# Shaping a minibinder for a bacterial CPCC domain protein

The surface covered by the binder is a patchwork of helices, short strands and loops, with hydrophobic side chains lying among polar and charged ones. It belongs to a bacterial cysteine-rich CPCC domain-containing protein, and the 71-residue minibinder meets it mainly with its first helix.

Target sequence: MRKDWFEWYVNELGKAKKWVKFRARYLCPCCFMPTLDERASYDICPICFWEDDGQDSDDADVVRYGPNSDYSLTEARINFNKLFTMYRKTEANIDLLALLRKRETGRRTLYEALQNAIESNSDDDWSIAMDIEVRYRELDFDS

Starting binder: QFVNMFNKNPEKMNRFTLKIQIHKYSMAIEAFIDRLKEDISEEERKEIIEDLEKAIAHLKKLLEAQEKIDQ

Folding the sequences together gives this model.
């Protein structure tokens, strides 16, 4: 993934809420991957688990106390960069983090496939990423 | 104009999504309770209580949906 993609989103697209699509998907404001069908529809990003309430870079420091509890988007972005999830490493989150760790290999595989599709902008790489996403979602049903 | 955070239908969620949502709403409820312990305005207190009631109702629906999938 190019560092320029992350910095460009944060500073240009997210501040103005000028959301663009990649392959008919919106970018998650926390992990920047094209995982959202709509913005501000409370969809959960399957990679970082940020629930999209419409926040972005212009109000990233605001804690709304909705489905993302006492997390700001700013903190969620920092936690994702360090821990590959929006959530803090705390005793209160032990069980949640254990659940997410069981799925971390799948989440990282999906993240890398989406990153490759962004970098190549090829139909083949996008198809690979979507196949991975389908398999990742199907494995959820038996756990 | 608060967005429809309670618009999601738990009956359409898979098992993993239900687990995540249950954790997310449990944390949101705890955060609301912690805010009620702070020195806040009467107006803010009323808003938090209303949101707390909605979050609890939604958590109940999530737990019911989880039970149906488990049995």
């Amino acid at each position: 993934m190019r560092k320029d993609w992350f910095e460009w989103y944060v500073n240009e697209l997210g501040k103005a809420k000028k959301w663009v699509k990649f392959r008919a998907r919106y970018l998650c404001p926390c992990c920047f991957m094209p995982t959202l069908d709509e913005r501000a529809s409370y969809d959960i990003c399957p990679i970082c688990f940020w629930e999209d309430d419409g926040q972005d870079s212009d109000d990233a420091d605001v804690v709304r106390y909705g489905p993302n509890s006492d997390y700001s988007l700013t903190e969620a972005r920092i936690n994702f960069n360090k821990l590959f999830t929006m959530y803090r490493k705390t005793e209160a989150n032990i069980d949640l983090l254990a659940l997410l760790r069981k799925r971390e290999t799948g989440r990282r595989t999906l993240y890398e496939a989406l990153q490759n599709a962004i970098e190549s902008n090829s139909d083949d790489d996008w198809s690979i990423a979507m196949d991975i996403e389908v398999r990742y979602r199907e494995l959820d049903f038996d756990s | 104009q608060f967005v429809n955070m309670f618009n999601k239908n738990p009956e359409k969620m898979n098992r993993f999504t239900l687990k995540i949502q249950i954790h997310k709403y449990s944390m949101a409820i705890e955060a609301f309770i912690d805010r009620l312990k702070e020195d806040i305005s009467e107006e803010e207190r009323k808003e938090i209580i209303e949101d707390l009631e909605k979050a609890i109702a939604h958590l109940k629906k999530l737990l019911e949906a989880q039970e149906k999938i488990d049995q």

All structures and shifts in binding described here come from computation, not experiment. Each mutant is made from, and compared with, the best design so far, called the template. Changes are always in the binder.

## 1. What do N14G and Q21Y do together?

The binder's Asn14, just before the first helix, rests on target Asp140 and Phe141, while its Gln21 lies against target Ile44. The mutant ranks higher and becomes the template.

Tyr21 stays on Ile44, and the backbone of binder residues 14 to 17 now hydrogen-bonds to Asp140. Glycine may let the start of the helix settle around this acidic residue, though neither change can take the credit alone.

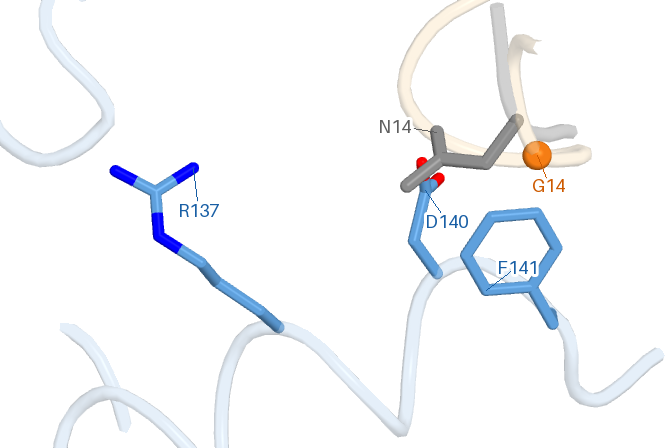
N14G near target Arg137, Asp140 and Phe141, with the old side chain in gray, the new in orange and target residues in blue. These views use one predicted model apiece and draw its polar contacts as dashes; only those that persist from model to model count as bonds in the text.

## 2. How does N7D fare?

Asn7, in the binder's opening loop, has no lasting contact with the target. The mutant ranks about level, so the template stays. Asp7 finds no partner either, which probably explains why the added charge matters little.

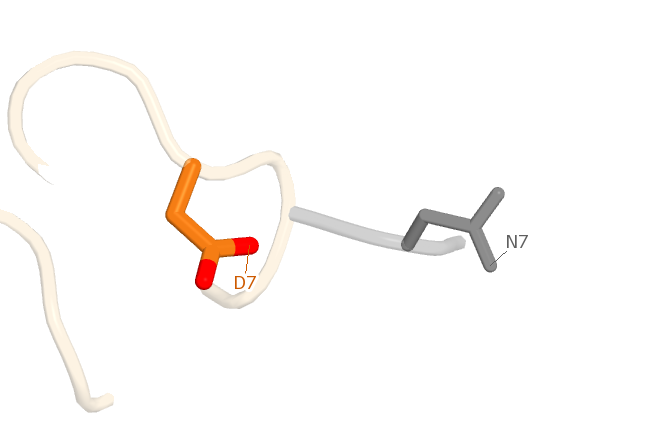
N7D, with the old binder laid onto the new pose and no target residue near enough to draw.

## 3. What follows from K24L?

The binder's Lys24 lies against target Ile44 and Glu51 and hydrogen-bonds to Asn68, Tyr87 and the Phe49 backbone. By the model, the mutant is far less likely to bind, and it is dropped.

No reliable pose emerges. Leucine offers hydrocarbon but no amino group, so it presumably cannot satisfy the polar groups that surround the lysine's tip.

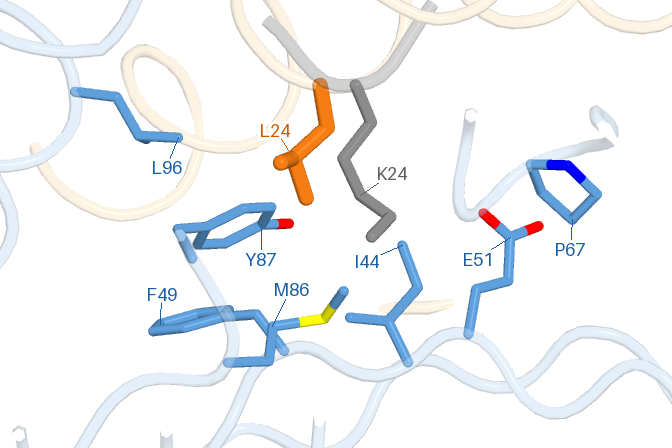
K24L among target Ile44, Phe49, Glu51, Pro67 and Tyr87.

## 4. What is the effect of F32M?

Phe32, farther along the binder helix, leans on target Tyr65. This mutant is predicted to bind far more tightly and takes over as the template.

Met32 sits on target Gly66 instead. Elsewhere, binder Tyr21 reaches target Phe49 as binder Phe16 leaves it, and binder Val3 and His23 meet target Thr35 and Asp95, respectively. A flexible side chain may fit this target loop better than a rigid ring, letting the helix reseat.

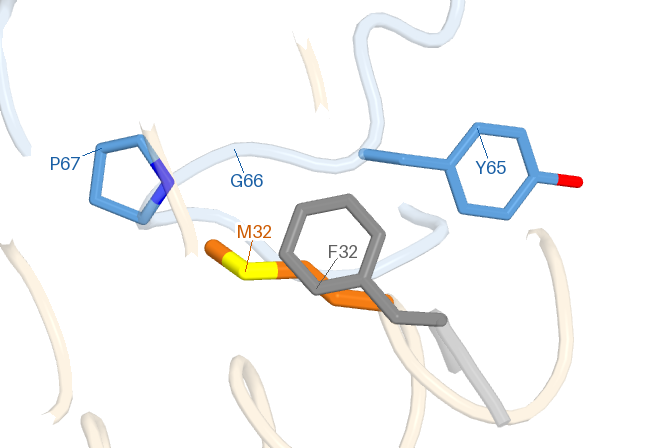
F32M beside target Tyr65, Gly66 and Pro67.

## 5. Does N7Q make a difference?

In this template, binder Asn7 touches target Ile44. Predicted binding is essentially unchanged, and the template is kept.

Gln7 holds no steady contact. Binder Lys8 gains a salt bridge to target Asp43, while binder Asn4 loses a hydrogen bond to target Asp37, suggesting that this loop can trade contacts cheaply.

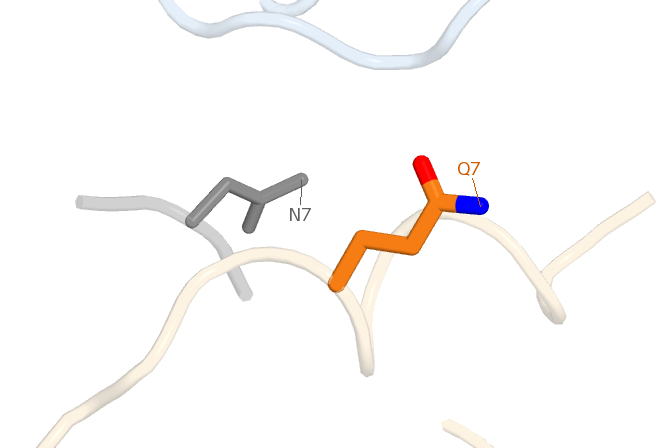
N7Q, with the old binder overlaid on the new pose and no target residue within drawing range.

## 6. What happens with F16P and K24E?

Binder Phe16 covers target Leu99, Arg103 and Asp140, and its backbone bonds to Asp140. Binder Lys24 keeps its polar network, now including the target's Pro67 backbone. The pair ranks far lower and is discarded.

The binder adopts a different pose, with Pro16 on target Tyr87 and Leu96, and Glu24 bonding to target Arg103 and Tyr136. Proline lacks a backbone NH, and glutamate would face acidic Glu51 in the old site, so either could be responsible.

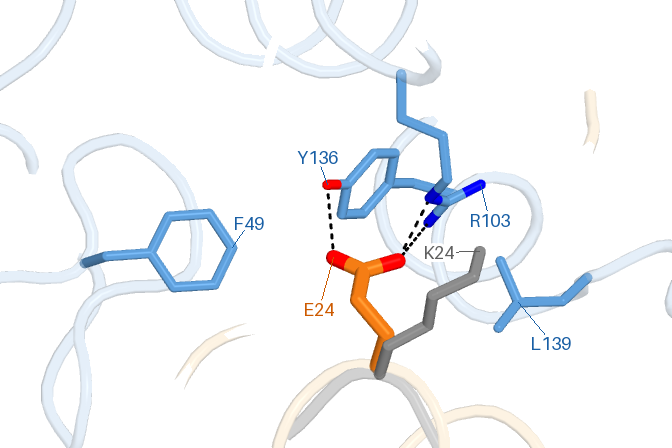
K24E, with the old binder laid onto the new pose, near target Phe49, Arg103, Tyr136 and Leu139.

## 7. Where does Y25I lead?

The binder's Tyr25 hydrogen-bonds to target Glu51. The mutant is predicted to bind more weakly, so tyrosine stays.

Ile25 makes no lasting contact, the pose shifts, and the binder's opening loop leaves target Thr35 and Asp37. The likely cost is that isoleucine cannot donate a hydrogen bond to the glutamate.

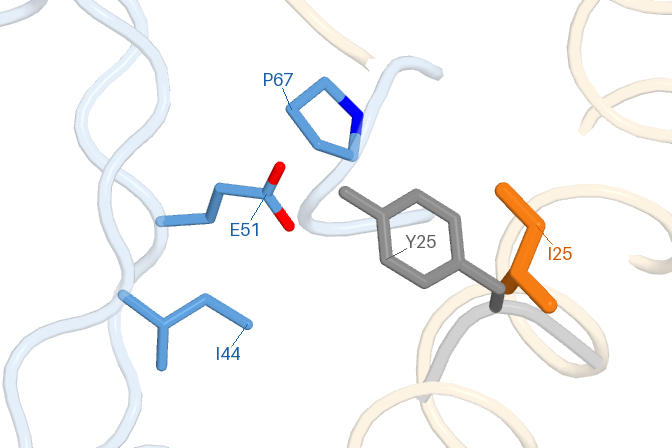
Y25I near target Ile44, Glu51 and Pro67.

## 8. How does the design respond to N4G?

Binder Asn4 rests on target Asp37, bonding through both side chain and backbone. The ranking hardly moves, and the template stands. Gly4 only grazes target Asp37 and Asp43, so those hydrogen bonds appear dispensable, perhaps because water can replace them.

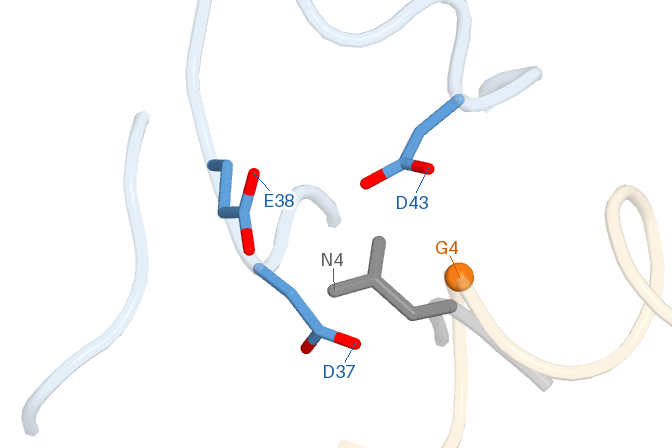
N4G beside target Asp37, Glu38 and Asp43.

## 9. What comes of Y21E?

Binder Tyr21 lies across target Ile44 and Phe49. The model finds this mutant less likely to bind, and it is set aside.

In a shifted pose, Glu21 still touches Ile44 but loses Phe49 and sits near target Glu51. Charge repulsion and reduced hydrophobic cover probably both count against it.

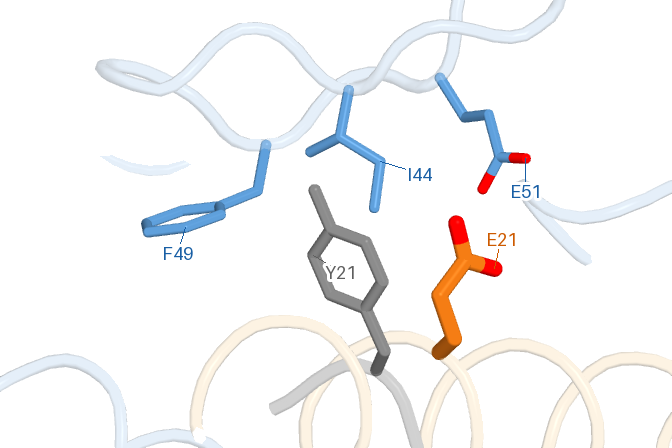
Y21E with target Ile44, Phe49 and Glu51.

## 10. How do F16P and A28L fare as a pair?

Binder Phe16 spans target Leu99, Arg103 and Asp140. Binder Ala28 touches target Pro67, and its backbone bonds to Ser69. Predicted binding is far weaker, and neither change is kept.

Pro16 loses Leu99 and the backbone bond to Asp140, while Leu28 touches Pro67 and Ser69 without the hydrogen bond. Binder Lys24 gains a salt bridge to target Glu51 but releases the Phe49 backbone. Proline is a plausible culprit, though the bulkier leucine may also displace the helix.

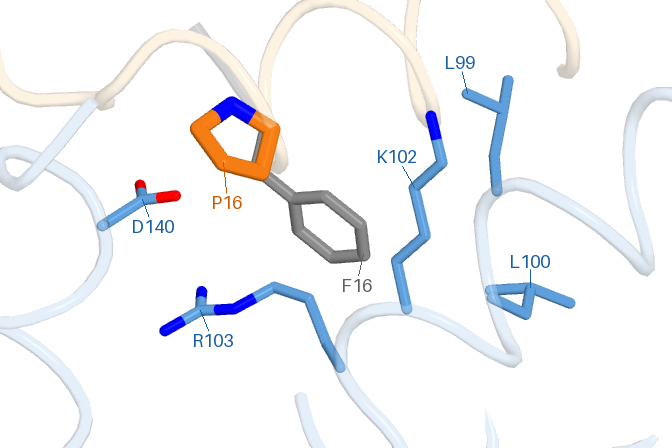
F16P near target Leu99, Leu100, Lys102, Arg103 and Asp140.

## 11. What results from Y25M with R35E?

Binder Tyr25 bonds to target Glu51, and binder Arg35 lies on target Tyr65. The mutant ranks far below the template, which is retained.

Neither new side chain holds a contact, and the pose shifts. Losing partners on both the target's strand and its loop probably loosens the helix, but the two effects cannot be separated.

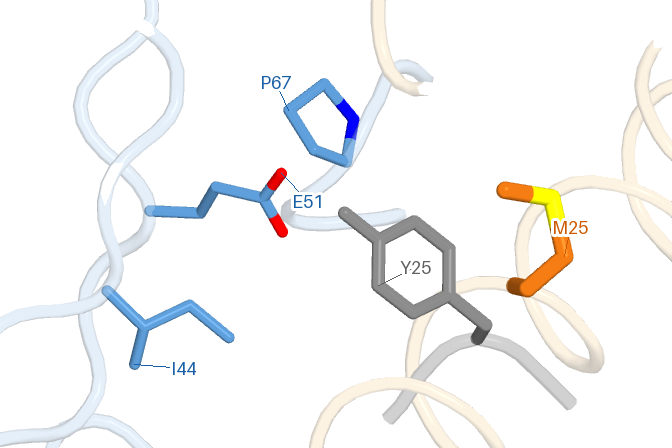
Y25M beside target Ile44, Glu51 and Pro67.

## 12. Does V3S alter the picture?

Val3, near the binder's N-terminus, touches target Thr35. By the model, binding is about as likely as before, so the template stays.

Ser3 merely brushes the target, and binder Lys8 pairs with target Asp43. The valine contact seems to contribute little.

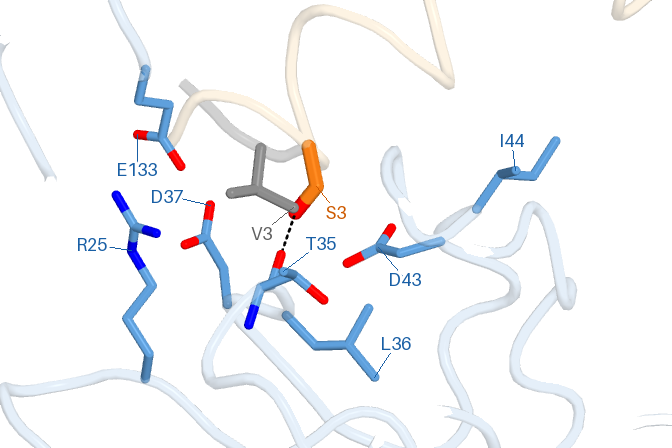
V3S near target Thr35, Asp37 and Asp43.

## 13. What does R35I do?

The binder's Arg35 rests against target Tyr65. This mutant ranks lower and is not carried forward.

Ile35 still touches Tyr65, yet distant contacts fade, including binder Tyr21 with target Phe49 and binder His23 with target Asp95. Arginine's length and positive charge may suit the aromatic ring better, although the contacts alone do not settle this.

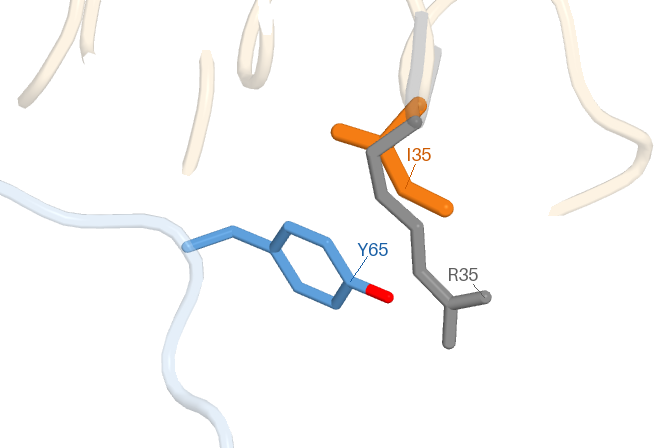
R35I against target Tyr65.

## 14. What about Y25G?

Binder Tyr25, the hydrogen-bond partner of target Glu51, now loses its side chain altogether. Weaker binding is predicted, and the template is unchanged.

Gly25 has no steady contact, and binder His23 slips off target Asp95. As with isoleucine, the missing donor is a likely cause, and glycine also tends to destabilize the middle of a helix.

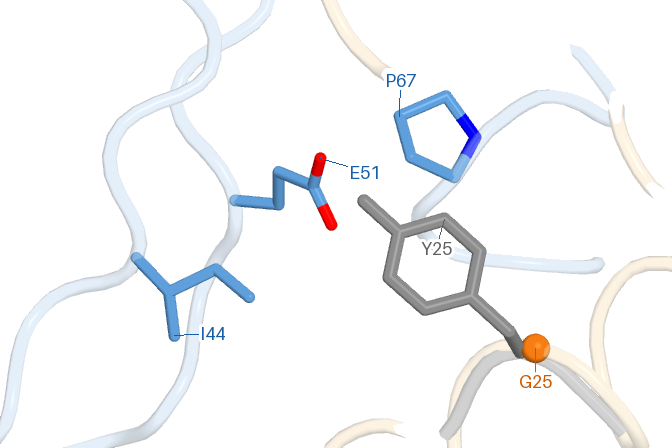
Y25G near target Ile44, Glu51 and Pro67.

## 15. How do V3M and N4A play out?

Binder Val3 touches target Thr35, and binder Asn4 bonds to target Asp37. The two designs rank about equally, so the template remains.

Met3 moves to target Pro46, while Ala4 keeps the backbone bond to Asp37. Side-chain identity again seems to matter little here.

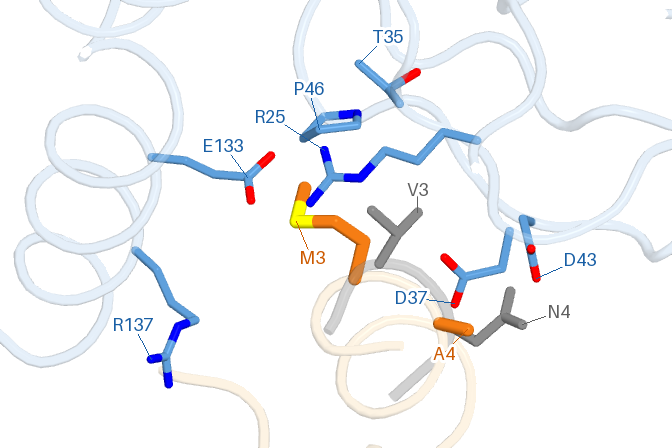
V3M and N4A near target Thr35, Asp37, Asp43 and Pro46.

## 16. What is the effect of Y25R?

Binder Tyr25 offers target Glu51 a neutral hydrogen bond. The mutant is more likely to bind, by the model, and becomes the template.

Arg25 forms a salt bridge with Glu51. The pose shifts, and the binder's opening loop exchanges target Thr35 and Asp37 for Tyr42, Gly66 and Pro67. Similar loop movements occur in lower-ranking mutants, so the charge pairing is the likelier explanation.

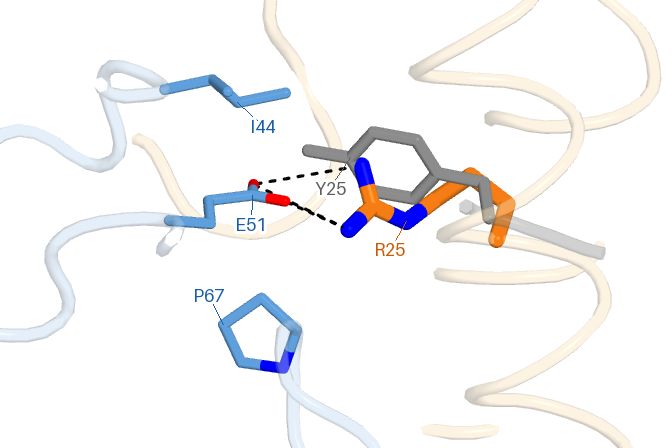
Y25R with target Ile44, Glu51 and Pro67.

## 17. What do M13K and K19R bring?

Binder Met13 only skims target Asp140 and Phe141, while binder Lys19 lies on target Leu99. The mutant ranks lower, and both changes are dropped.

Lys13 remains marginal. Arg19 keeps Leu99 but comes close to target Lys102, and binder His23 loses target Asp95. Repulsion between the positive charges may contribute, though neither change is tested alone.

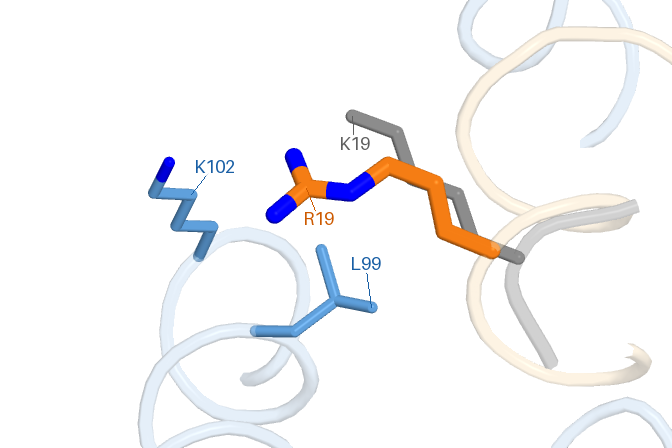
K19R beside target Leu99 and Lys102.

## 18. How does A31S compare?

Binder Ala31 sits against target Ser69 and Asp70. Predicted binding barely changes, so alanine stays. Ser31 touches only Ser69 and adds no hydrogen bond, suggesting that either small residue fits.

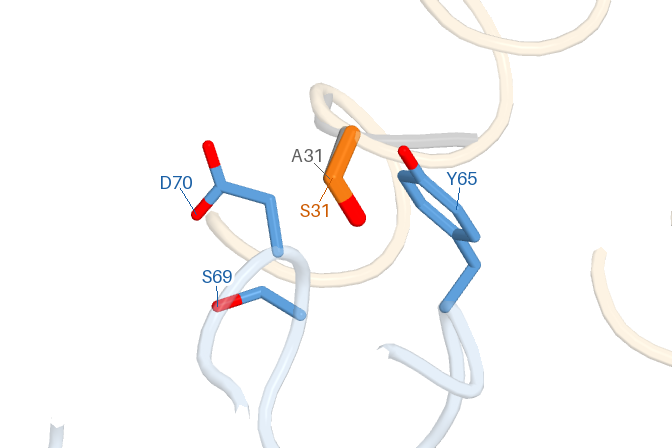
A31S near target Tyr65, Ser69 and Asp70.

## 19. What happens with F2I and T17N?

Binder Phe2 has no steady target contact, while binder Thr17 bonds to target Asp140 through backbone and side chain. The mutant ranks on a par with the template, which is kept.

Ile2 is likewise unengaged, and Asn17 preserves both kinds of bond, so it appears able to do threonine's job.

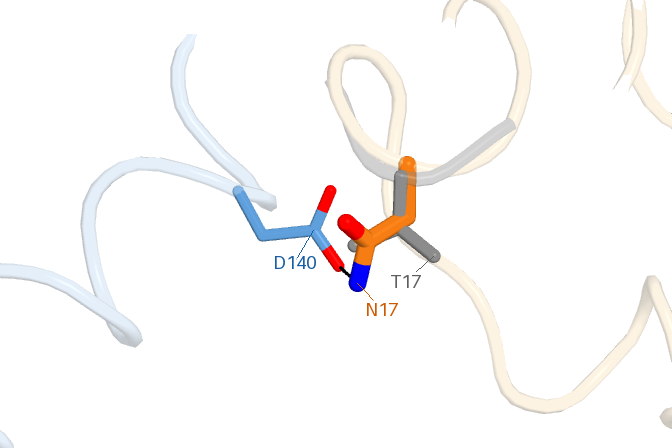
T17N beside target Asp140.

## The resulting design

The best design is mutant 16, carrying N14G, Q21Y, Y25R and F32M. It ranks far higher than the starting binder, and its interface is modelled with confidence.

Final binder: QFVNMFNKNPEKMGRFTLKIYIHKRSMAIEAMIDRLKEDISEEERKEIIEDLEKAIAHLKKLLEAQEKIDQ

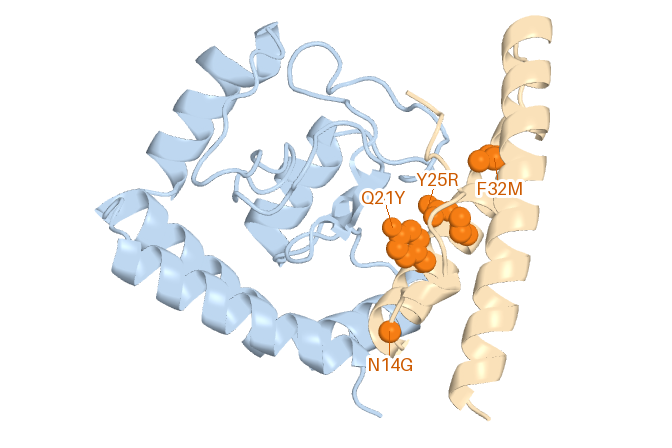
The whole final complex, with the target in pale blue, the binder in pale orange and side chains that differ from the start as orange spheres.

## What this target wants from a binder

The predictions favor positive charge facing the target's Glu51 region. Binder Lys24 supplies a hydrogen-bond network that leucine cannot replace. At binder position 25, arginine outranks tyrosine, which outranks isoleucine and glycine. Acidic residues nearby are best avoided, as Y21E suggests.

At the start of the helix, the favored designs present backbone NH groups to target Asp140, with Gly14 and a small polar residue at 17. Binder Phe16 and Ile20 cover target Phe49 and Leu99, Tyr21 covers target Ile44, and His23 and Met27 cover target Leu96. Proline at 16 and arginine at 19 call for caution, though each appears only alongside another change.

Along the target's loop from Tyr65 to Asp70, the predictions accept alanine or serine at binder position 31 and prefer arginine to isoleucine at 35. They strongly favor methionine over phenylalanine at 32, even though Met32 has no steady contact in the final model. Binder positions 2, 3, 4 and 7 tolerate every substitution tried, so the first helix appears to carry the interface.